Tuning a nanobody against a GNAT acetyltransferase

The starting design is a 120-residue nanobody that sits against a GNAT family acetyltransferase from Bacillota, mainly through its CDR2 and CDR3 loops. All structures and outcomes here are computed predictions, untested by experiment.

Target: MKIETKRLLLVPCTEENVNMVLEREQSVGNHIYQHIEKLQEDQSQLGWGPWLICNKENTLLIGNAGFKGKPGIERSVEIGYGIMDDARNQGYATETVGALIDWAFAFASVEQIHAECLVTNLPSISVLEKVGMRKTKEVDDRIKWILKRNSVNEA

Starting nanobody: QVQLQESGGGLVQPGGSLRLSCAASGLIFSRSAMSWYRQAPGKERELVATTNSDGSYAQYADSVKGRFTISRDNAKNTVSLQMNSLKPEDTAVYYCNLRRDRFFDDVRYWGQGTQVTVSS

Structure prediction before any mutation:
């Protein structure tokens, strides 16, 4: 399972590739270990957790992105991303999030995608607007976002 | 591990000023959003002011706009709240908050709080 974009290769994080995180990070986050454990118990979780984002040309890790669990009865998923400091401001976040949105909507079980970002995270606000998400609510320091299946993406 | 310590609270008359300070320990301060929250007795904690990791953008609660200013010094790992034209309704415990906005690793830290009392 993988997604290719113009510049990027996105792969689900698994026990087999998790050590790639240590190429650029000092430790593997607990959420990644929790996902790998969940994946061992339920293989249908594959793709519905963290994805590693690599430069297609040199396979260098530039960040991670993905979902906080597979779609349930609500037919929705929460998406997010993180791009490493030295790879920011090159459109990689928009390219990644757009590709993951398209991937998720290929499943009939996904009718809507949610996201959250801090009210002060202006780059993330820009990314979420560019991929066509709509603000729904501000709660304390966060903005909540939604994108529905078959939404027309208007500028 | 991050520890946050507020200071600068106290008793002040209406119309007065106070400056709150929050000292942070740990490596993630310069990559984190910093916020001030407050909680009056019997009320829910509310966001007062928040700023991004480099201090280039800030947002304020409507009730404090034009009176309060959030600022940060990343070299000293401190965030401050300048509070001017204080009103009795500003009476609360003020909390410093550090938040690292990473989707899979979203971490929040709270200080112990500092009391601000605005009374004649």
């Amino acid at each position: 399972m993988k997604i290719e974009t113009k510049r990027l290769l996105l792969v689900p994080c698994t026990e087999e590739n998790v050590n790639m995180v240590l190429e650029r990070e000092q430790s593997v986050g607990n959420h990644i270990y929790q996902h790998i454990e969940k994946l061992q118990e339920d293989q249908s979780q594959l793709g519905w957790g963290p994805w590693l984002i690599c430069n297609k040309e040199n396979t260098l890790l530039i960040g991670n992105a993905g979902f906080k669990g597979k779609p349930g009865i609500e037919r929705s998923v929460e998406i997010g991303y993180g791009i490493m400091d030295d790879a920011r401001n090159q459109g990689y976040a928009t390219e990644t999030v757009g590709a993951l949105i398209d991937w998720a909507f290929a499943f009939a079980s996904v009718e809507q995608i949610h996201a959250e970002c801090l009210v002060t995270n202006l780059p993330s606000i820009s990314v979420l607007e560019k991929v066509g998400m709509r603000k729904t609510k501000e709660v304390d320091d966060r903005i909540k976002w939604i994108l529905k299946r078959n939404s027309v993406n208007e500028a | 591990q991050v520890q946050l310590q507020e200071s600068g609270g106290g008793l002040v008359q209406p119309g007065g000023s106070l400056r709150l300070s929050c000292a942070a320990s740990g490596l993630i301060f310069s990559r984190s959003a910093m916020s001030w929250y407050r909680q009056a007795p019997g009320k829910e904690r509310e966001l007062v002011a928040t700023t991004n990791s480099d201090g280039s953008y800030a947002q304020y609660a409507d009730s404090v706009k034009g009176r309060f200013t959030i600022s940060r010094d990343n070299a000293k790992n401190t965030v401050s709240l300048q509070m001017n034209s204080l009103k009795p309704e500003d009476t609360a415990v003020y909390y410093c908050n550090l938040r690292r906005d990473r989707f899979f690793d979203d971490v929040r830290y709270w200080g112990q709080g500092t009391q601000v009392t605005v009374s004649s």

Numbering is sequential along each chain, not an antibody scheme. In CDR3, Phe103 and Phe104 lie against the target's strands, while Arg99 and Asp101 meet target Leu118. CDR2 covers the target around Thr120, framework residues Tyr37 and Leu47 touch its Asp140 loop, and CDR1's Arg31 pairs with its Asp85. Each candidate adds mutations to the template, the best nanobody so far, and is compared with it.

What does R31P+F103L do? It is expected to reduce affinity and is dropped. Proline loses the salt bridge to target Asp85. Leucine keeps a backbone hydrogen bond to target Lys68 but leaves Phe67, Glu78 and Ile79 for Tyr81 and Cys117. Either mutation could be responsible.

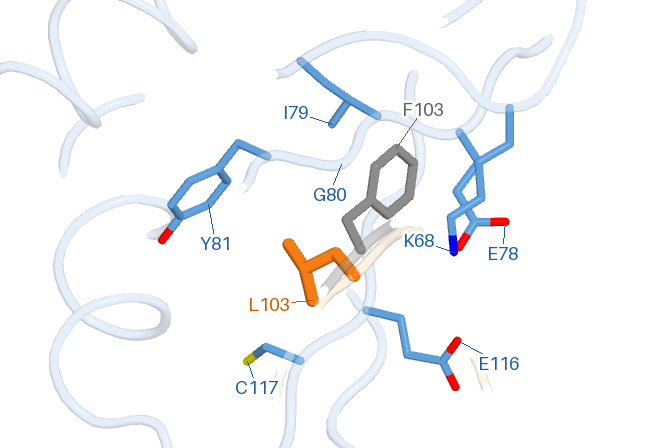
F103L near target Lys68, Gly80 and Tyr81, with the old side chain gray, the new one orange and target residues blue. Only one of the repeated predictions is pictured each time, with dashes for its possible hydrogen bonds; a bond that most other predictions lack is treated as absent in the text.

How does R31K+D101E fare? Affinity is expected to rise, so this becomes the template. Lysine preserves the salt bridge to target Asp85. Glutamate keeps the hydrogen bonds to target Asn121 and the Leu118 backbone and also reaches Cys117. Its extra methylene may improve the fit, though the lysine could contribute too.

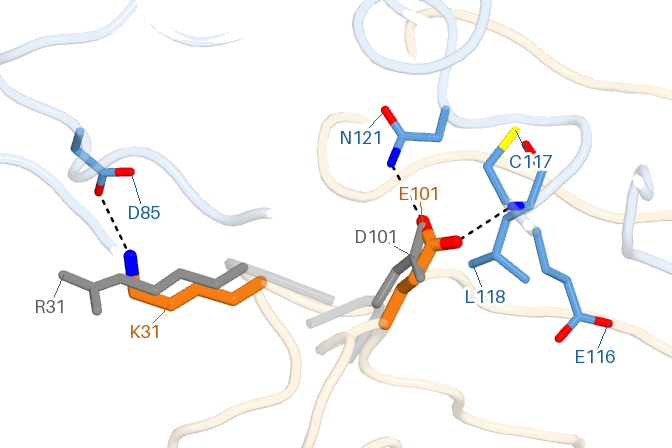
R31K+D101E with target Asp85, Cys117, Leu118 and Asn121.

What about A33V+F104L? A large loss of affinity is predicted, and the template stays. Binder Ala33 only grazed target Leu118 and Thr120, whereas Phe104 nestled among target His31, Pro50 and Gly66. The candidate cannot be placed reliably, so its contacts offer no explanation.

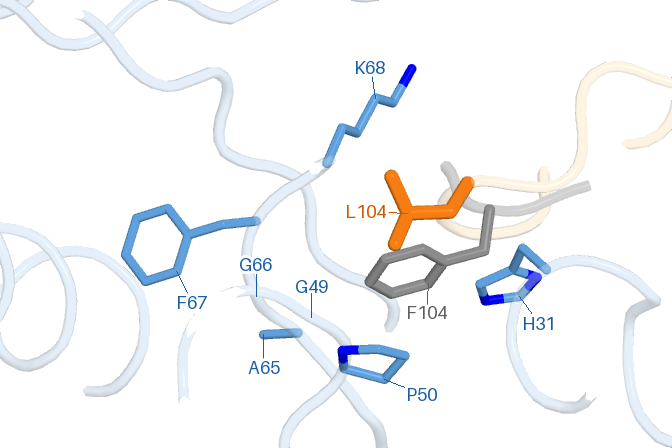
F104L beside target His31, Pro50 and Gly66.

Does R99H+F104L change the picture? Expected affinity is about level with the template's, and neither mutation is kept. Histidine replaces a salt bridge to target Asp141 with hydrogen bonds to Asp141 and Arg142. Leucine still touches target His31 and Pro50, but binder Phe103 slips off target Glu78 and Ile79. A gain and a loss may be cancelling.

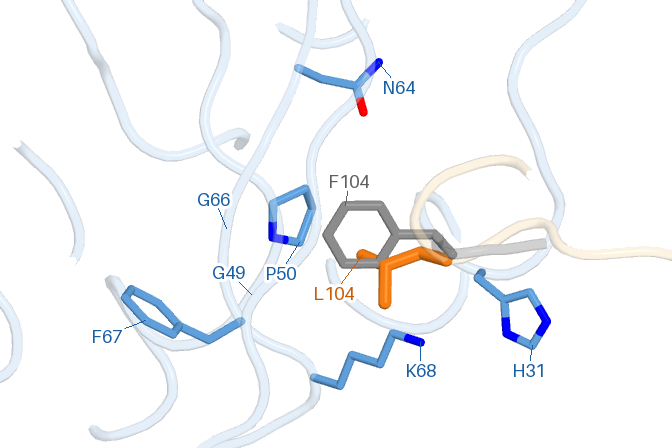
F104L among target His31, Pro50 and Lys68.

What follows from Y57S+E101Q? The pair is expected to reduce affinity sharply and is discarded. Serine removes the ring that lay on target Thr120 and Leu122, and glutamine neutralizes the side chain bonded to target Leu118 and Asn121. No dependable arrangement emerges to show which matters more.

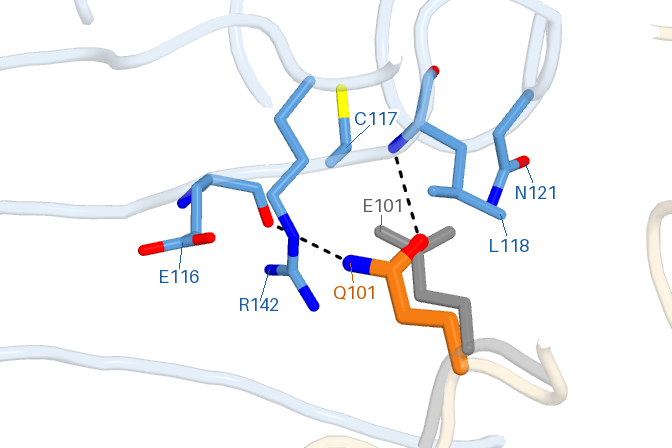
E101Q near target Cys117, Leu118 and Asn121.

How does R99N+F103Y compare? Predicted affinity falls steeply, leaving the template in place. Asparagine lacks the salt bridge to target Asp141, and tyrosine touches only target Gly80 and Glu116. The nanobody shifts, pulling its Glu101 off target Cys117 and Leu118. The added hydroxyl may fit poorly where phenylalanine lay, but it is not tested alone.

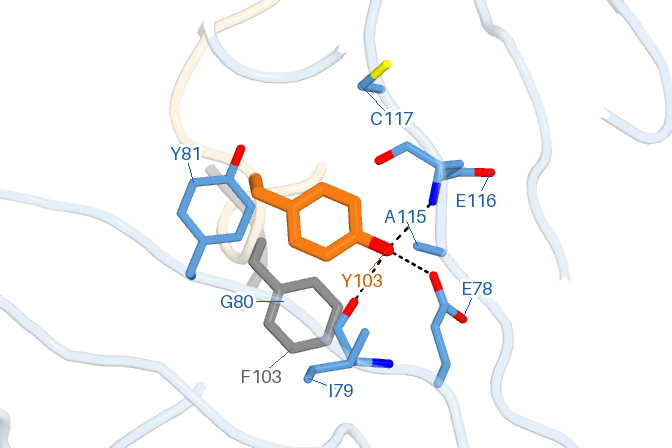
F103Y with target Glu78, Gly80 and Glu116.

What happens with K31V+R99K? It is expected to reduce affinity and is set aside. Binder Lys99 retains the salt bridge to target Asp141 but no longer touches Arg142, while valine cannot pair with target Asp85. Either lost contact might account for the decline.

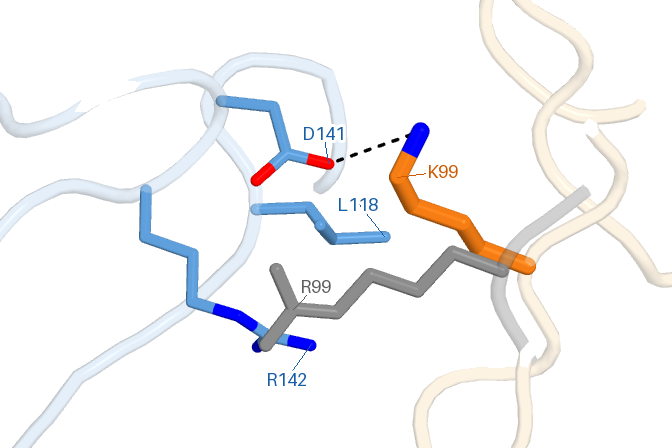
R99K beside target Leu118, Asp141 and Arg142.

And K31G+F104V? Much weaker binding is predicted, so neither is retained. Glycine gives up target Asp85, and valine reaches only target His31. Binder Phe103 also loses target Lys68 and Glu78, suggesting that a large side chain at 104 helps seat its neighbor.

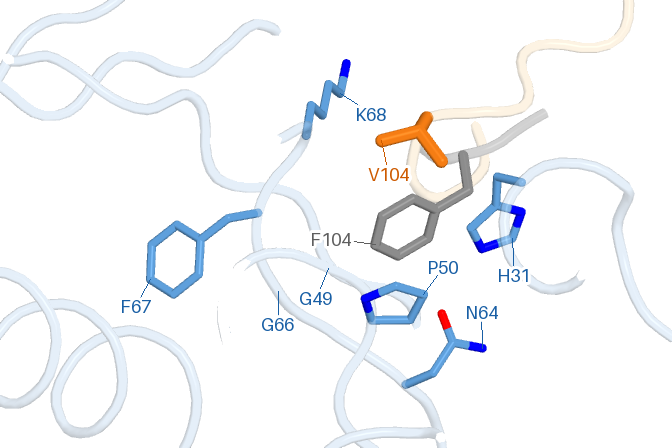
F104V near target His31, Pro50 and Gly66.

What is the effect of T51P+D105Y? Expected affinity drops greatly, and the template stands. Binder Thr51 and Asp105 only brushed target Thr120 and His31, respectively, and the candidate's placement is uncertain. Proline might distort the start of CDR2, or tyrosine might crowd the interface, but the contacts do not settle it.

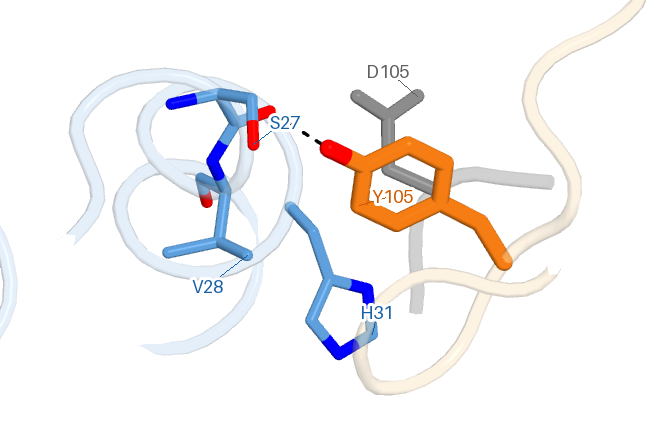
D105Y with target Ser27, Val28 and His31.

Where does S53P+R99H lead? It is expected to enhance affinity and becomes the template. Histidine stays against target Leu118 and hydrogen-bonds to Asp141. Being mostly neutral, it may relieve the repulsion between the old arginine and target Arg142. Binder position 53 makes no lasting contact before or after, though proline could help by stiffening CDR2.

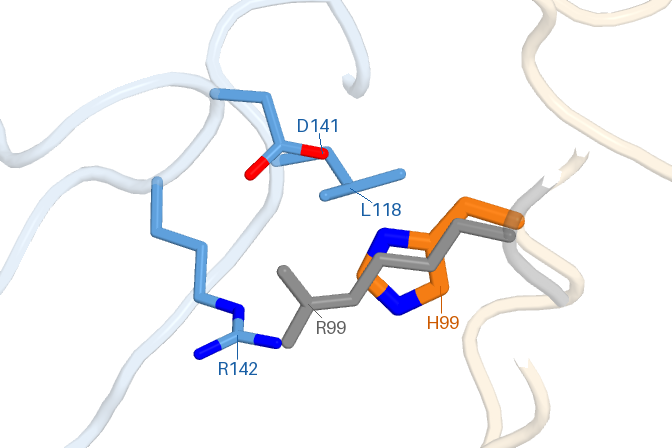
R99H beside target Leu118, Asp141 and Arg142.

What comes of T50S+F104L? Lower affinity is expected, and the pair is dropped. Serine loosens the contact with target Thr120, and leucine loses target Gly49, Ala65 and Gly66. Binder Phe103 again leaves target Glu78 and Ile79 and loses its hydrogen bond to Lys68, hinting that the two rings work together.

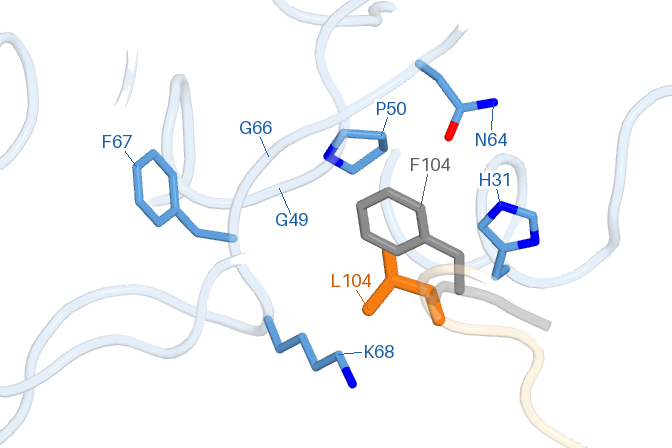
F104L with target Gly49, Pro50 and Gly66.

How about N52Y+D106F? This is expected to reduce affinity substantially and is not kept. Binder Asn52 and Asp106 sat at the fringes of target Thr120 and Arg142, respectively. Bulky rings may not fit there, but with no trustworthy model of the complex, that is conjecture.

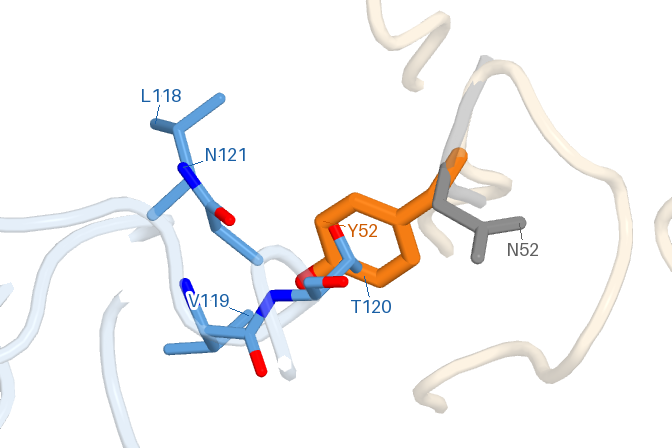
N52Y, overlaid on the template's pose, near target Val119 and Thr120.

What does K31R+Y57E bring? Predicted affinity is far lower, so the template holds. Binder Lys31 has no stable partner in this template, whereas Tyr57 rests on target Thr120 and Leu122. A carboxylate beside that leucine seems the likelier problem, although the candidate's position is unresolved.

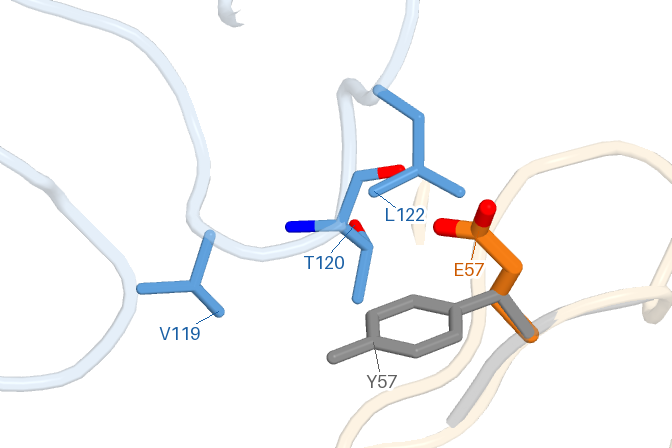
Y57E, overlaid on the template's pose, near target Thr120 and Leu122.

What if H99R+E101D restores two starting residues? The reversal is expected to reduce affinity and is discarded. Arginine regains the salt bridge to target Asp141 but brings positive charge back beside Arg142. The shorter aspartate loses target Cys117 and the hydrogen bonds to Leu118 and Asn121. This supports binder His99 and Glu101 as a pair, without separating them.

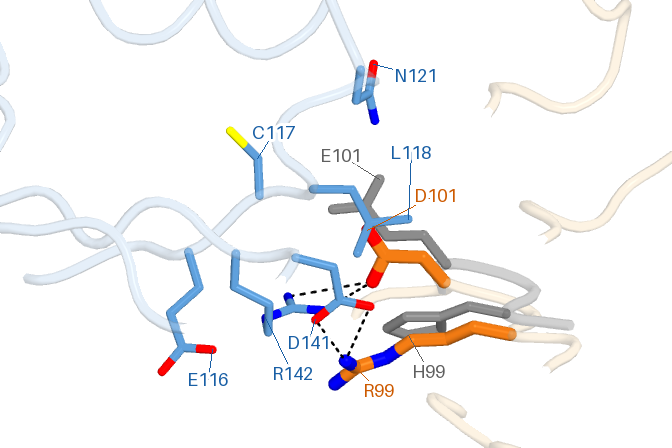
H99R+E101D with target Leu118, Asn121, Asp141 and Arg142.

How does N52L+F104G turn out? A steep fall in affinity is predicted, and neither mutation stays. Leucine replaces a residue that only skimmed target Thr120, while glycine removes the whole ring from target His31 and Pro50. Lost packing and a looser CDR3 are plausible causes, but no reliable structure confirms them.

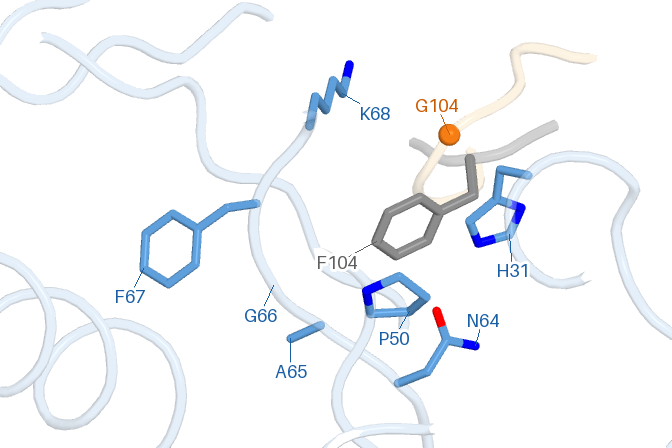
F104G among target His31, Pro50 and Ala65.

What about Y57V+F104W? Affinity is expected to stay much the same, and the template is unchanged. Valine still covers target Thr120 and Leu122, and tryptophan keeps target His31, Pro50 and Gly66. Binder Gln59 gains a hydrogen bond to the backbone of target Val119, while binder Thr50 loses its packing. Together, these hydrophobic replacements appear tolerated.

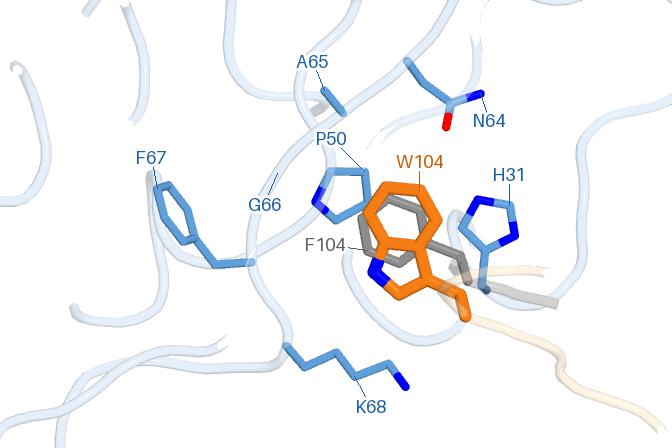
F104W beside target His31, Pro50 and Gly66.

And N52S+Y57L? It is expected to reduce affinity greatly and is dropped. Both original residues faced target Thr120, and the candidate finds no convincing placement. Since valine was tolerated at binder position 57 in another pairing, ring loss alone is an insufficient explanation.

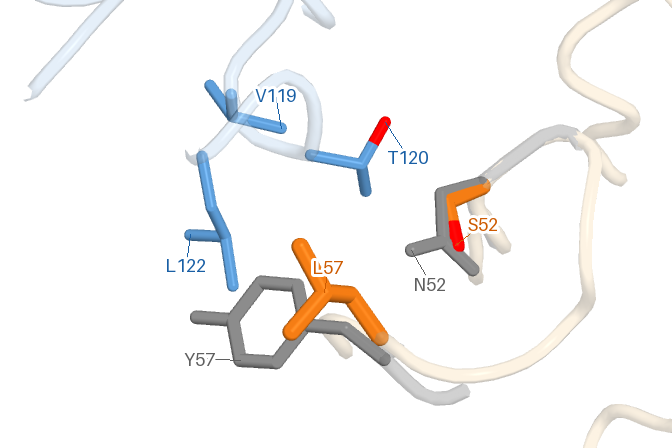
N52S+Y57L, overlaid on the template's pose, near target Thr120 and Leu122.

What results from A33V+F103H? Binding is predicted to weaken greatly, and the template remains. Valine, like alanine, hardly meets target Thr120. The nanobody sits differently, with histidine against target Tyr81, Cys117 and Ser124. A polar ring may suit the old site poorly, but A33V also appeared in an earlier steep decline.

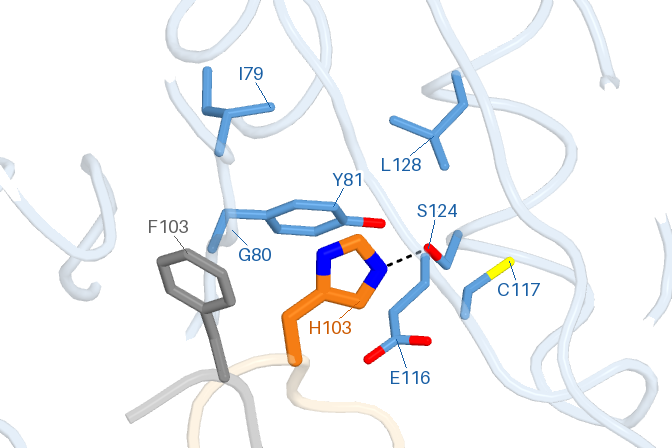
F103H with target Tyr81, Cys117 and Ser124.

Which design is best overall? It carries R31K+S53P+R99H+D101E, a combination expected to enhance affinity greatly over the start.

Final nanobody: QVQLQESGGGLVQPGGSLRLSCAASGLIFSKSAMSWYRQAPGKERELVATTNPDGSYAQYADSVKGRFTISRDNAKNTVSLQMNSLKPEDTAVYYCNLHRERFFDDVRYWGQGTQVTVSS

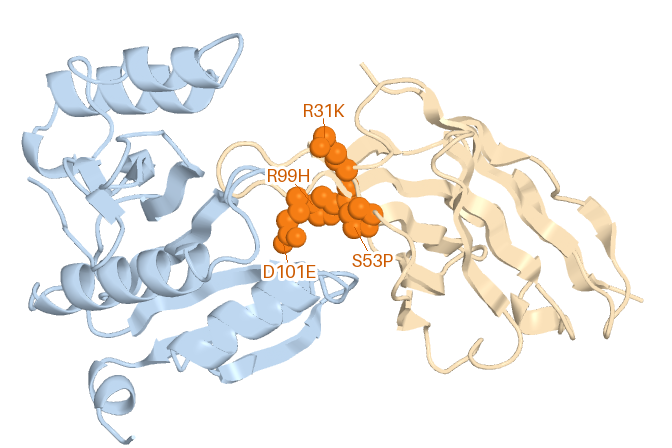
The final complex, with the target pale blue, the nanobody pale orange and the side chains changed by R31K+S53P+R99H+D101E as orange spheres.

What does this target want from a binder? The predictions favor two aromatic residues in CDR3: phenylalanine at 103, against the target strands bearing Gly66 and Gly80, and phenylalanine or perhaps tryptophan at 104, by target His31 and Pro50. Glycines leave backbone exposed, which suits flat rings. Also favored are glutamate at 101, long enough to touch target Cys117 while bonding to Leu118 and Asn121, and histidine at 99, which bonds to target Asp141 without setting a full positive charge beside Arg142.

Around this core, binder Tyr57 offers a largely nonpolar face to target Thr120 and Leu122, with binder Thr50 and Gln59 alongside. Binder Tyr37, Leu47 and Arg108 meet the target's Asp140 and Asp141. The nanobody's Lys31 and Pro53 are retained without steady contacts.

The predictions disfavor small or polar replacements for the CDR3 rings, serine, glutamate or leucine at 57, and the tested changes at lightly touching positions such as 33 and 52. Because mutations always came in pairs, each single-position preference remains an inference.